# Substitutions in a nanobody against a DUF4911 protein

Our target is a DUF4911 domain-containing protein from Desulfogranum: MKKEVFNATTYTIYLRVRKEKIGWLKFIIEGYDGLATLSTLSVSEGLIKIWTTHSSLAQLFALLNAVAGEVTPFPTPTHVAPLG

Our starting nanobody, numbered sequentially along the chain: QVQLQESGGGLVQPGGSLRLSCAASGLTFSNATVGWFRQAPGKEREFVAMIILGLDLTDYADSVKGRFTISRDNGKNTVYLQMDSLKPEDTAVYYCAAIRGIPLGRLPAREFESWGQGTQVTVSS

Predicted structure:
């Protein structure tokens, strides 16, 4: 029997983006089967949340890093250390 | 349920230091974020610092960078705010707050799920 534990943990990722890019980002993320679910918290502030699973977290962050210049008015997410 | 309790506030002279503590219970540090906010009389509550506990990553308001350091206890559910080179402008009630999640940038205070009662910091001659 394996000693490893299957990790079913989910994560909520909060992100501030340019409000005109929310629809674009939602479309991109939803194009990846089972990657994540995006919800808008505030259109005027560009605040969104993205719900994902542990198994999808690395792929989600890779995608967000790849598109950071298109969507965020802040320094890129690369200030956040890679997750692994 | 998550409960947060601040301590370590007080009266200090300009240039002095204080260390605030936020004792958390019921919070799973691997999937949580703790922030410090402050509210001066007549002003809105403002962001000070946060730590993304699952990633050990920190962010600071521009007004406190280089002077304040947020950290956590490796063996306890406690987050600290070390405040050095204090100025009269730092006078406020300081609150710790927690959310289950990973912000990639700052969150408005209204998105934090749990709040402490606050601790007063007064910087005066």
């Amino acid at each position: 029997m394996k000693k490893e534990v299957f990790n079913a943990t989910t994560y909520t990722i909060y992100l501030r983006v340019r409000k005109e890019k929310i629809g674009w980002l939602k479309f991109i993320i939803e194009g990846y089967d089972g990657l994540a679910t995006l919800s808008t918290l505030s259109v005027s502030e560009g605040l969104i949340k993205i719900w994902t699973t542990h198994s999808s977290l690395a792929q989600l962050f890779a995608l967000l890093n790849a598109v950071a210049g298109e969507v965020t008015p802040f320094p890129t997410p690369t200030h956040v250390a890679p997750l692994g | 349920q998550v409960q947060l309790q601040e301590s370590g506030g007080g009266l200090v002279q300009p240039g002095g230091s204080l260390r605030l503590s936020c004792a958390a219970s019921g919070l799973t540090f691997s999937n949580a974020t703790v922030g410090w906010f402050r509210q001066a009389p007549g002003k809105e509550r403002e962001f000070v610092a946060m730590i993304i506990l699952g990633l050990d990553l920190t962010d600071y308001a521009d007004s406190v960078k280089g002077r304040f350091t947020i950290s956590r206890d490796n063996g306890k559910n406690t987050v600290y705010l070390q405040m050095d080179s204090l100025k009269p402008e730092d006078t406020a009630v300081y609150y710790c707050a927690a959310i289950r999640g990973i912000p990639l940038g700052r969150l408005p205070a209204r998105e934090f799920e749990s709040w402490g009662q606050g601790t007063q910091v007064t910087v005066s001659s």

Every structure and binding effect here is computed, not measured.

## R106D

We begin in the binder's CDR3, where Arg106 grazes the target's Arg16, and substitute aspartate. Under R106D, interaction with the target is predicted to be disfavoured. An acid beside an arginine sounds attractive, but the candidate has no reliable placement, so contacts cannot explain the loss. The starting design remains our baseline.

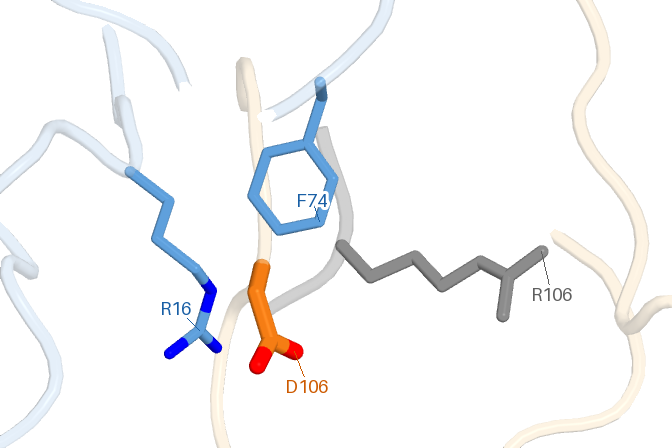
R106D laid onto the earlier pose near the target's Arg16 and Phe74, with the old side chain gray, the new one orange and target residues blue. Each close-up shows one of several predicted models, with close polar atoms joined by dashes; some don't hold up in repeat predictions, and the text doesn't count them.

## P103V

Consider P103V, also in CDR3, where proline only brushes the target's Tyr14. Relative to the baseline, predicted affinity is greatly raised. Val103 rests against Tyr14 and the pose shifts: the binder's Ile102 gains the target's Phe61, while its Leu104 leaves the target's Leu15. Both these neighbours hydrogen-bond to a target strand through their backbones, so valine's liking for extended conformations probably helps. This becomes the baseline.

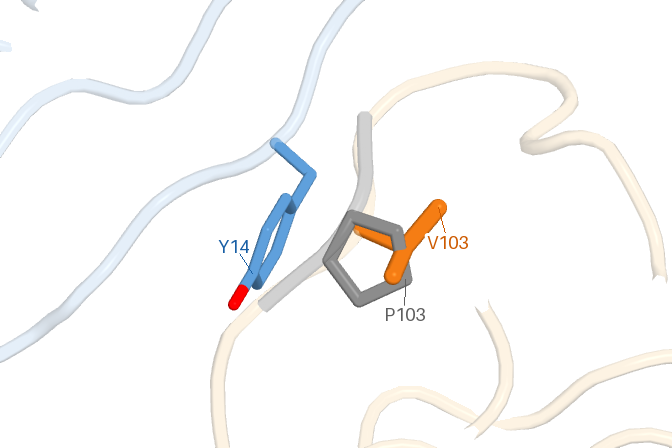
P103V beside the target's Tyr14.

## L104T/R110H

In CDR3, Leu104 contacts the target's Ile13 and Phe61 and bonds to the Tyr14 backbone, while Arg110 makes a salt bridge with the target's Glu45. Variant L104T/R110H shows a large loss in predicted affinity. Its position on the target is uncertain. Threonine offers less hydrophobic surface and histidine is mostly uncharged, but we cannot separate their effects. The baseline stands.

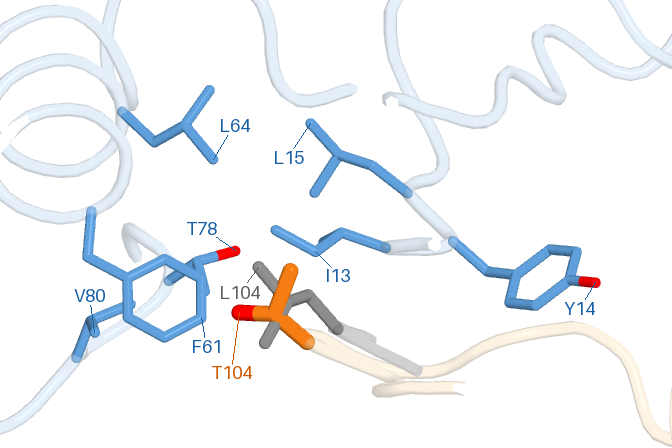
L104T among the target's Ile13, Tyr14, Leu15, Phe61 and Val80.

## V103E

Now the binder's Val103, lying against the target's Tyr14, becomes glutamate. Under V103E, the modelled interaction is strongly disfavoured. No dependable pose emerges. Plausibly, a flexible, charged side chain pays to shed water beside the aromatic ring and supports the strand less well. We keep valine.

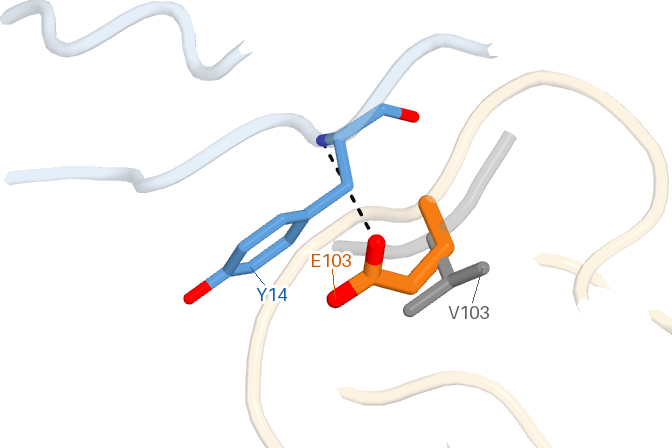
V103E next to the target's Tyr14.

## I102L/R110W

Consider I102L/R110W. The binder's Ile102 touches the target's Tyr11, Ile13 and Phe61, with backbone bonds to Thr12 and Tyr14; its Arg110 pairs with Glu45. Predicted affinity is lowered.

Leu102 keeps those contacts except for Phe61. Trp110 gives up the salt bridge and leans on the target's Leu47, while the binder's Leu104 picks up the target's Pro77. Either the altered branching or the bulky ring could be responsible, and we retain neither.

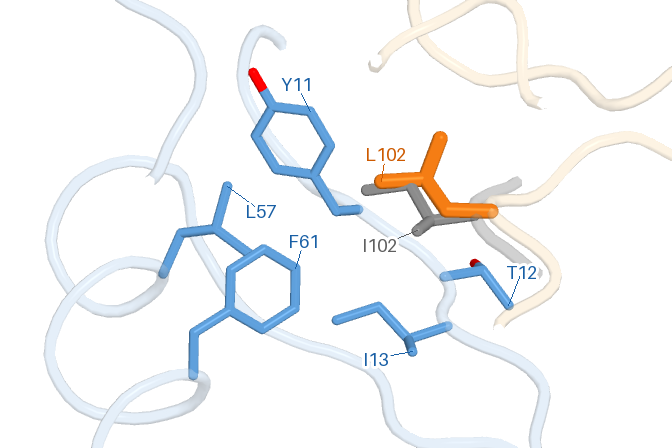
I102L near the target's Tyr11, Thr12, Ile13 and Phe61.

## V103M/P108D

Here we change Val103, against the target's Tyr14, and CDR3's Pro108, against the target's Arg16 and Leu47. For V103M/P108D, the calculation gives a large loss in affinity. The complex is too uncertain to read. Methionine lacks valine's branching, and aspartate replaces a rigid, nonpolar ring with a charge; either might unsettle the loop. The baseline is unchanged.

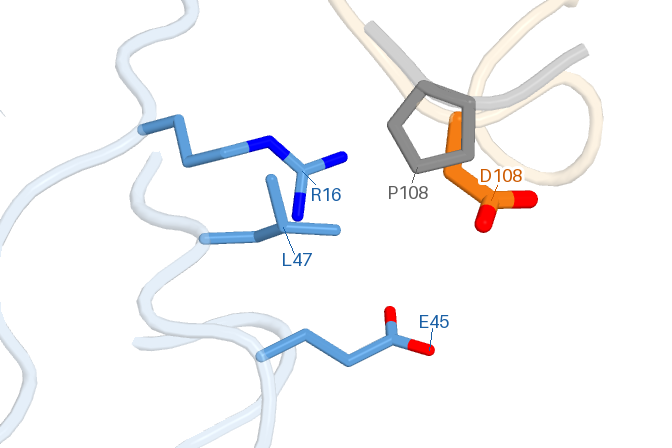
P108D with the target's Arg16, Glu45 and Leu47.

## E111Y

Further along CDR3, Glu111 lies against the target's Leu47. Under E111Y, interaction is predicted to be favoured. Tyr111 covers both Leu41 and Leu47 of the target, and an aromatic face probably suits these leucines better than a carboxylate does. The gain comes even though the binder's Leu104 loses Phe61 and its Leu107 loses Leu47. We carry Tyr111 forward.

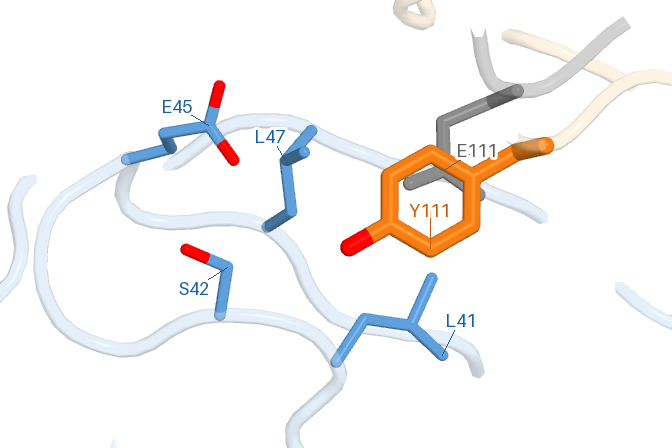
E111Y with the target's Leu41, Ser42, Glu45 and Leu47.

## R110P

Consider R110P, which replaces the binder arginine paired with the target's Glu45. Computed affinity is neither clearly raised nor lowered.

Pro110 makes no lasting target contact, and the binder's Pro108 loses Leu47. However, the binder's Leu55, Leu104 and Leu107 gain the target's Val80, Phe61 and Leu47, respectively. Perhaps these compensate, or perhaps the salt bridge contributes little. Arg110 stays.

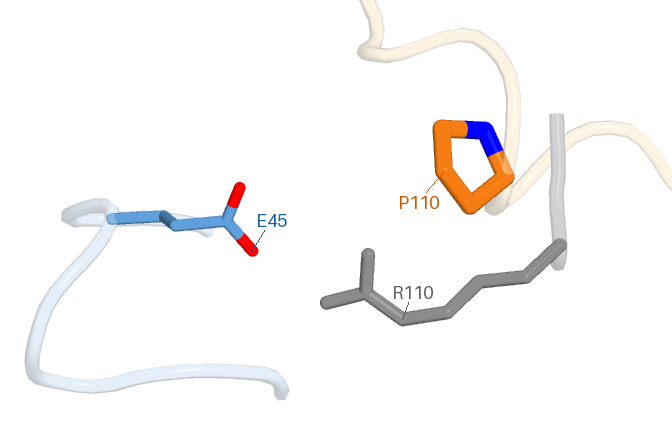
R110P near the target's Glu45.

## G54L/R106D

In CDR2, Gly54 just brushes the target's Ala81; in CDR3, Arg106 now hydrogen-bonds to the backbone of the target's Arg16. Variant G54L/R106D gives a gain in predicted affinity. Leu54 settles against the target's Tyr11, adding hydrophobic contact, and Asp106 forms a salt bridge with Arg16.

Remember that R106D alone fared worse in the starting design. Leu54 may supply the gain, or the intervening substitutions may let aspartate find its partner; we cannot tell. Both enter the baseline.

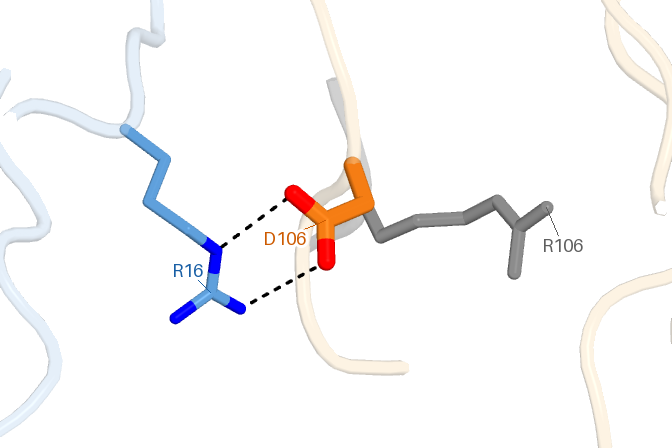
R106D beside the target's Arg16.

## R110W

Next, tryptophan alone replaces the binder's Arg110, still paired with the target's Glu45. Under R110W, the computed interaction is disfavoured. Trp110 lies against Glu45 without balancing its charge. Since proline was tolerated, the lost salt bridge is unlikely to be the whole story; a bulky ring crowding the acid may matter more. We keep arginine.

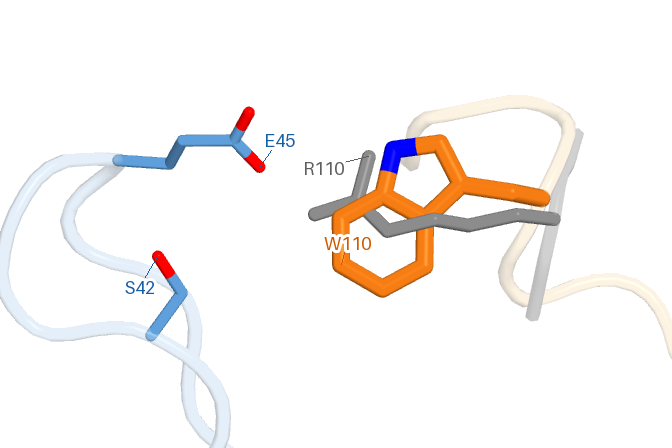
R110W near the target's Ser42 and Glu45.

## V103G/G105R

Consider V103G/G105R. The binder's Val103 contacts the target's Tyr14, while Gly105 has no persistent partner. Predicted affinity is sharply lowered.

Gly103 hardly reaches Tyr14, Arg105 finds no stable contact, and the pose shifts. The binder's Leu104 now lies against Tyr14, losing its backbone bond there and its contact with Ile13; its Asp106 gains a bond to the Arg16 backbone. Disrupted strand pairing is a likely cause, though either substitution could trigger it. Neither is kept.

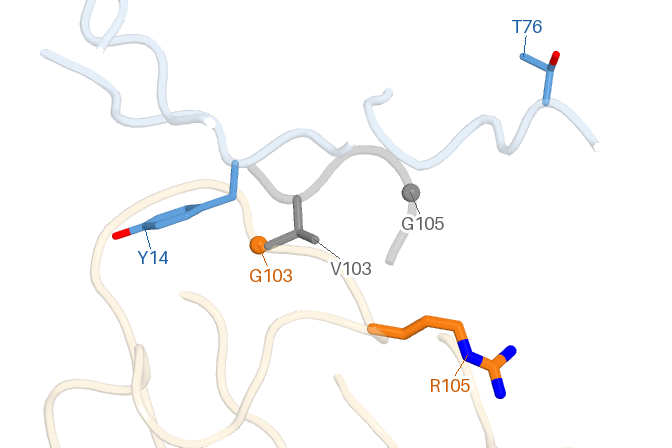
V103G/G105R with the target's Tyr14 and Thr76.

## L57A

Back in CDR2, the binder's Leu57 touches the target's Pro82, and we trim it to alanine. L57A yields essentially no change in predicted affinity. Ala57 has no sustained contact with the target, which suggests that this packing contributes little. The baseline keeps leucine.

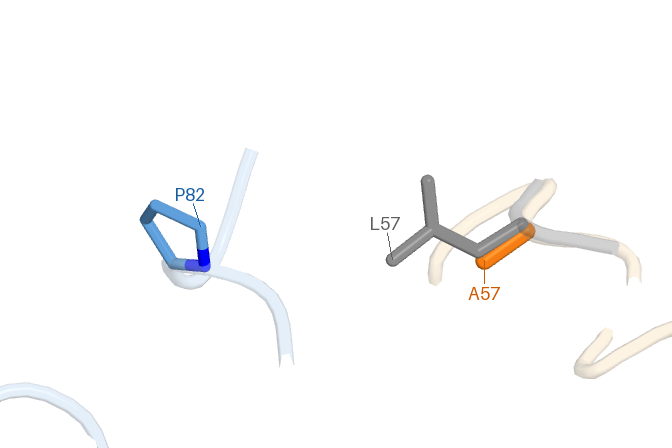
L57A near the target's Pro82.

## L104F

The binder's Leu104 currently nestles among the target's Ile13, Val80 and Pro82, with its backbone bonded to Tyr14. Under L104F, interaction is expected to be about unaffected. Phe104 preserves the backbone bond and the Ile13 contact, exchanging Val80 and Pro82 for Phe61. This pocket seems to accept either large hydrophobic side chain. Leucine stays.

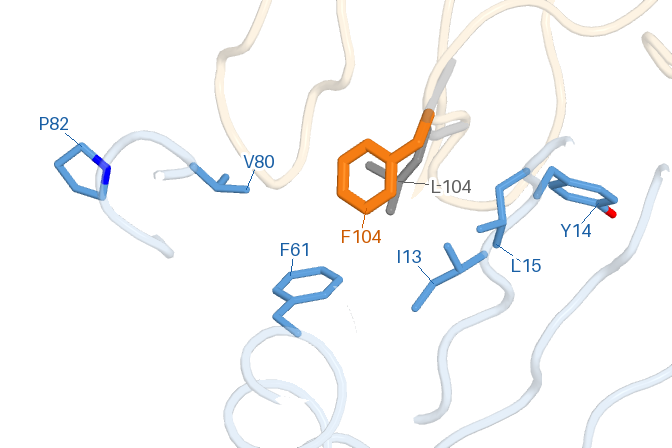
L104F among the target's Ile13, Tyr14, Phe61, Val80 and Pro82.

## L104V/Y111L

Consider L104V/Y111L, shrinking both the binder's Leu104, in that same pocket, and its Tyr111, over the target's Leu41 and Leu47. Modelled affinity is lowered. Val104 keeps the backbone bond but touches the target's Leu15 in place of Ile13, Val80 and Pro82. Leu111 only skims the two leucines. Thinner packing at either site could explain the loss, and the baseline holds.

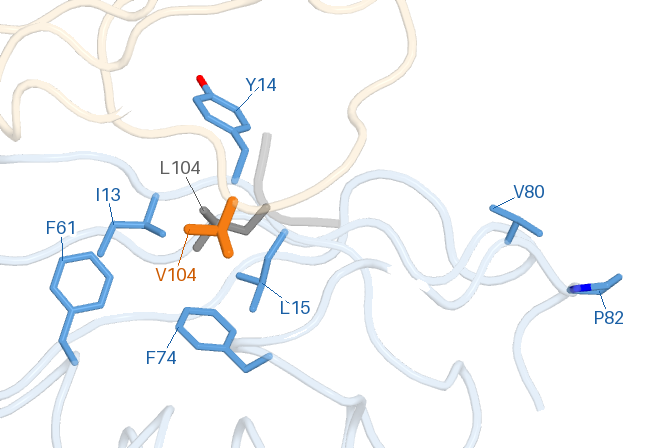
L104V with the target's Ile13, Tyr14, Leu15, Val80 and Pro82.

## L54R/R110Y

This candidate alters the binder's Leu54, against the target's Tyr11, and its Arg110, paired with Glu45. L54R/R110Y produces a large loss in computed affinity.

Arg54 still lies on Tyr11 and hydrogen-bonds to both it and the target's His54, while Tyr110 hydrogen-bonds to Glu45. The contacts alone don't explain such a drop. Burying a charge at 54 or placing another bulky ring at 110 may cost more than the new bonds return. We keep neither.

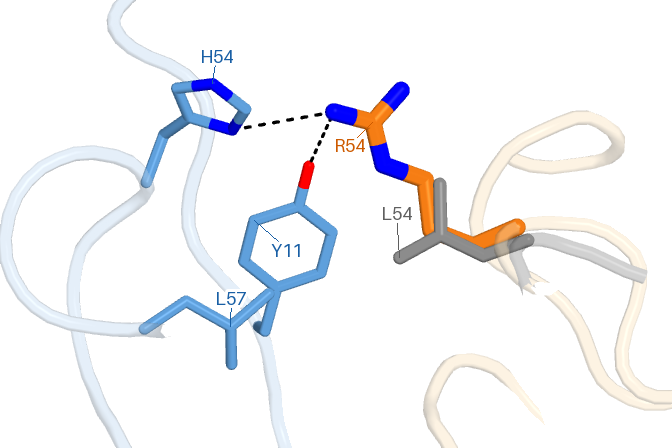
L54R near the target's Tyr11, His54 and Leu57.

## I99F/G105P

In CDR3, Ile99 rests on the target's Tyr14, and Gly105 remains without a regular partner. Under I99F/G105P, the predicted interaction is strongly disfavoured. The candidate cannot be placed with confidence. Phenylalanine may crowd Tyr14, or proline may forbid a backbone shape that glycine allows. The baseline carries on.

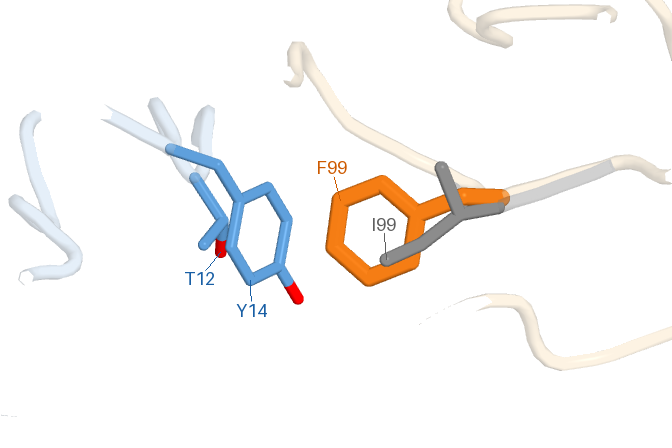
I99F laid onto the earlier pose, near the target's Thr12 and Tyr14.

## I102T

Consider I102T. The binder's Ile102 contacts the target's Ile13 and makes backbone bonds with Thr12 and Tyr14. Predicted affinity is lowered. Thr102 maintains the backbone bonds but loses Ile13. Threonine branches just as isoleucine does, so the likely cost is its smaller, more polar surface. We retain isoleucine.

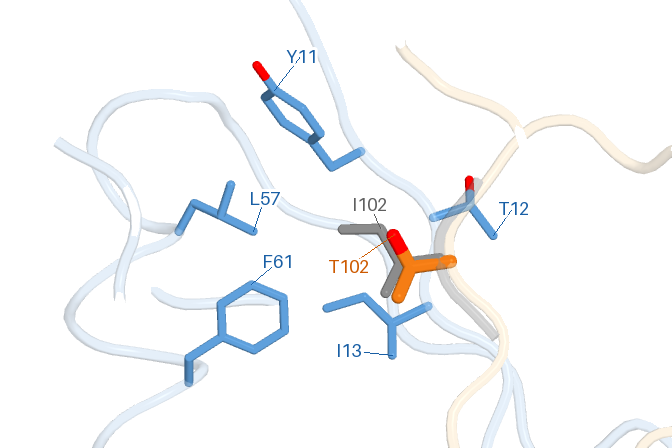
I102T with the target's Tyr11, Thr12, Ile13 and Phe61.

## I102T/L104Q

Now we combine that threonine with glutamine at 104. The binder's Ile102 and Leu104 both touch the target's Ile13, and Leu104 also reaches Val80 and Pro82. Variant I102T/L104Q shows a large loss in predicted affinity.

The backbone bonds survive, but those side-chain contacts vanish, with Gln104 touching the target's Leu15 instead. The drop exceeds that of I102T alone, suggesting that a polar amide suits this hydrophobic pocket poorly. The baseline stands.

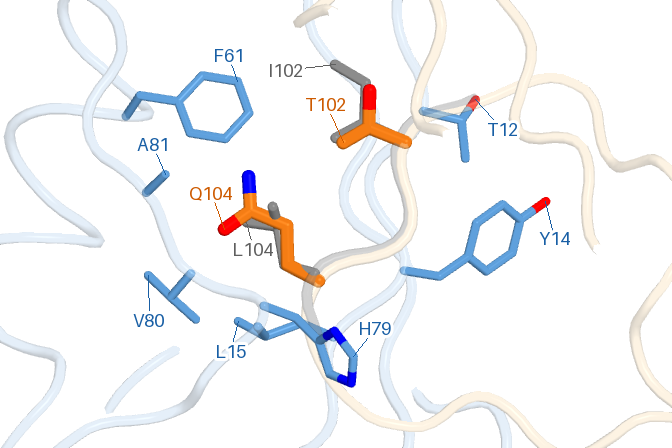
I102T/L104Q near the target's Thr12, Tyr14, Leu15, Phe61 and Val80.

## V103F

We return to the binder's Val103, against the target's Tyr14, and try phenylalanine. Under V103F, interaction is predicted to be strongly disfavoured. No trustworthy pose appears. We might picture two rings stacking, but the results at this position suggest that it needs valine's compact, branched shape. We keep Val103.

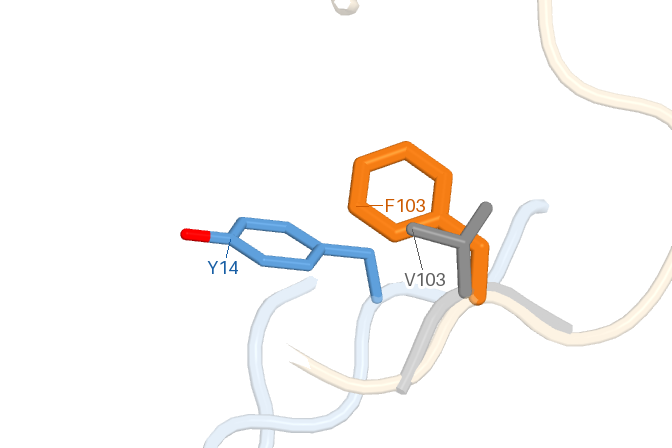
V103F beside the target's Tyr14.

## The resulting design and what the target wants

Our best design carries G54L/P103V/R106D/E111Y: QVQLQESGGGLVQPGGSLRLSCAASGLTFSNATVGWFRQAPGKEREFVAMIILLLDLTDYADSVKGRFTISRDNGKNTVYLQMDSLKPEDTAVYYCAAIRGIVLGDLPARYFESWGQGTQVTVSS

Its predicted binding is far better than that of the starting design, and its interface is modelled with confidence.

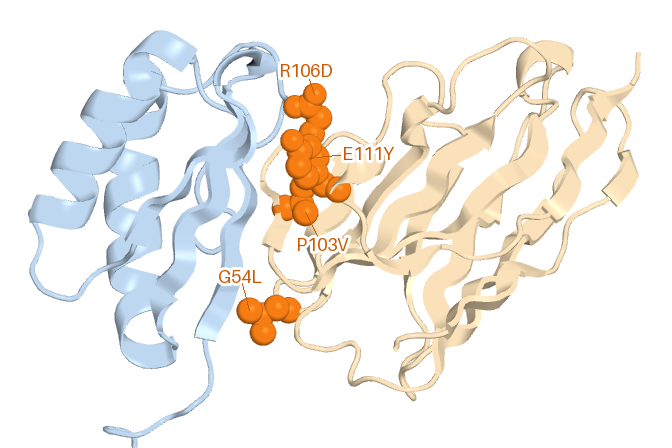
The final complex, with the target pale blue, the binder pale orange and the side chains that differ from the start as orange spheres.

The predictions favour a CDR3 that runs along the target's strand, with binder residues 102 and 104 making backbone bonds to Thr12 and Tyr14. Those bonds need hydrophobic support: isoleucine at 102 against the target's Ile13, and leucine or phenylalanine at 104. Between them, valine at 103 gives the largest predicted gain, joining the binder's Ile99 and Leu107 around the target's Tyr14.

Around that core, the predictions favour tyrosine at 111 over the target's Leu41 and Leu47. They also favour, as a pair, leucine at 54 against the target's Tyr11 and aspartate at 106 facing its Arg16. Arginine at 110 complements the target's Glu45, although proline does about as well, and the binder's Leu57 appears dispensable.

They argue against polar side chains at 102 and 104, charge or bulk at 103, and large aromatics at 110. Replacing the binder's Ile99, Gly105 or Pro108 also calls for caution, though each was changed only alongside another substitution. Above all, the predictions favour closely fitting hydrophobic side chains on an intact strand pairing.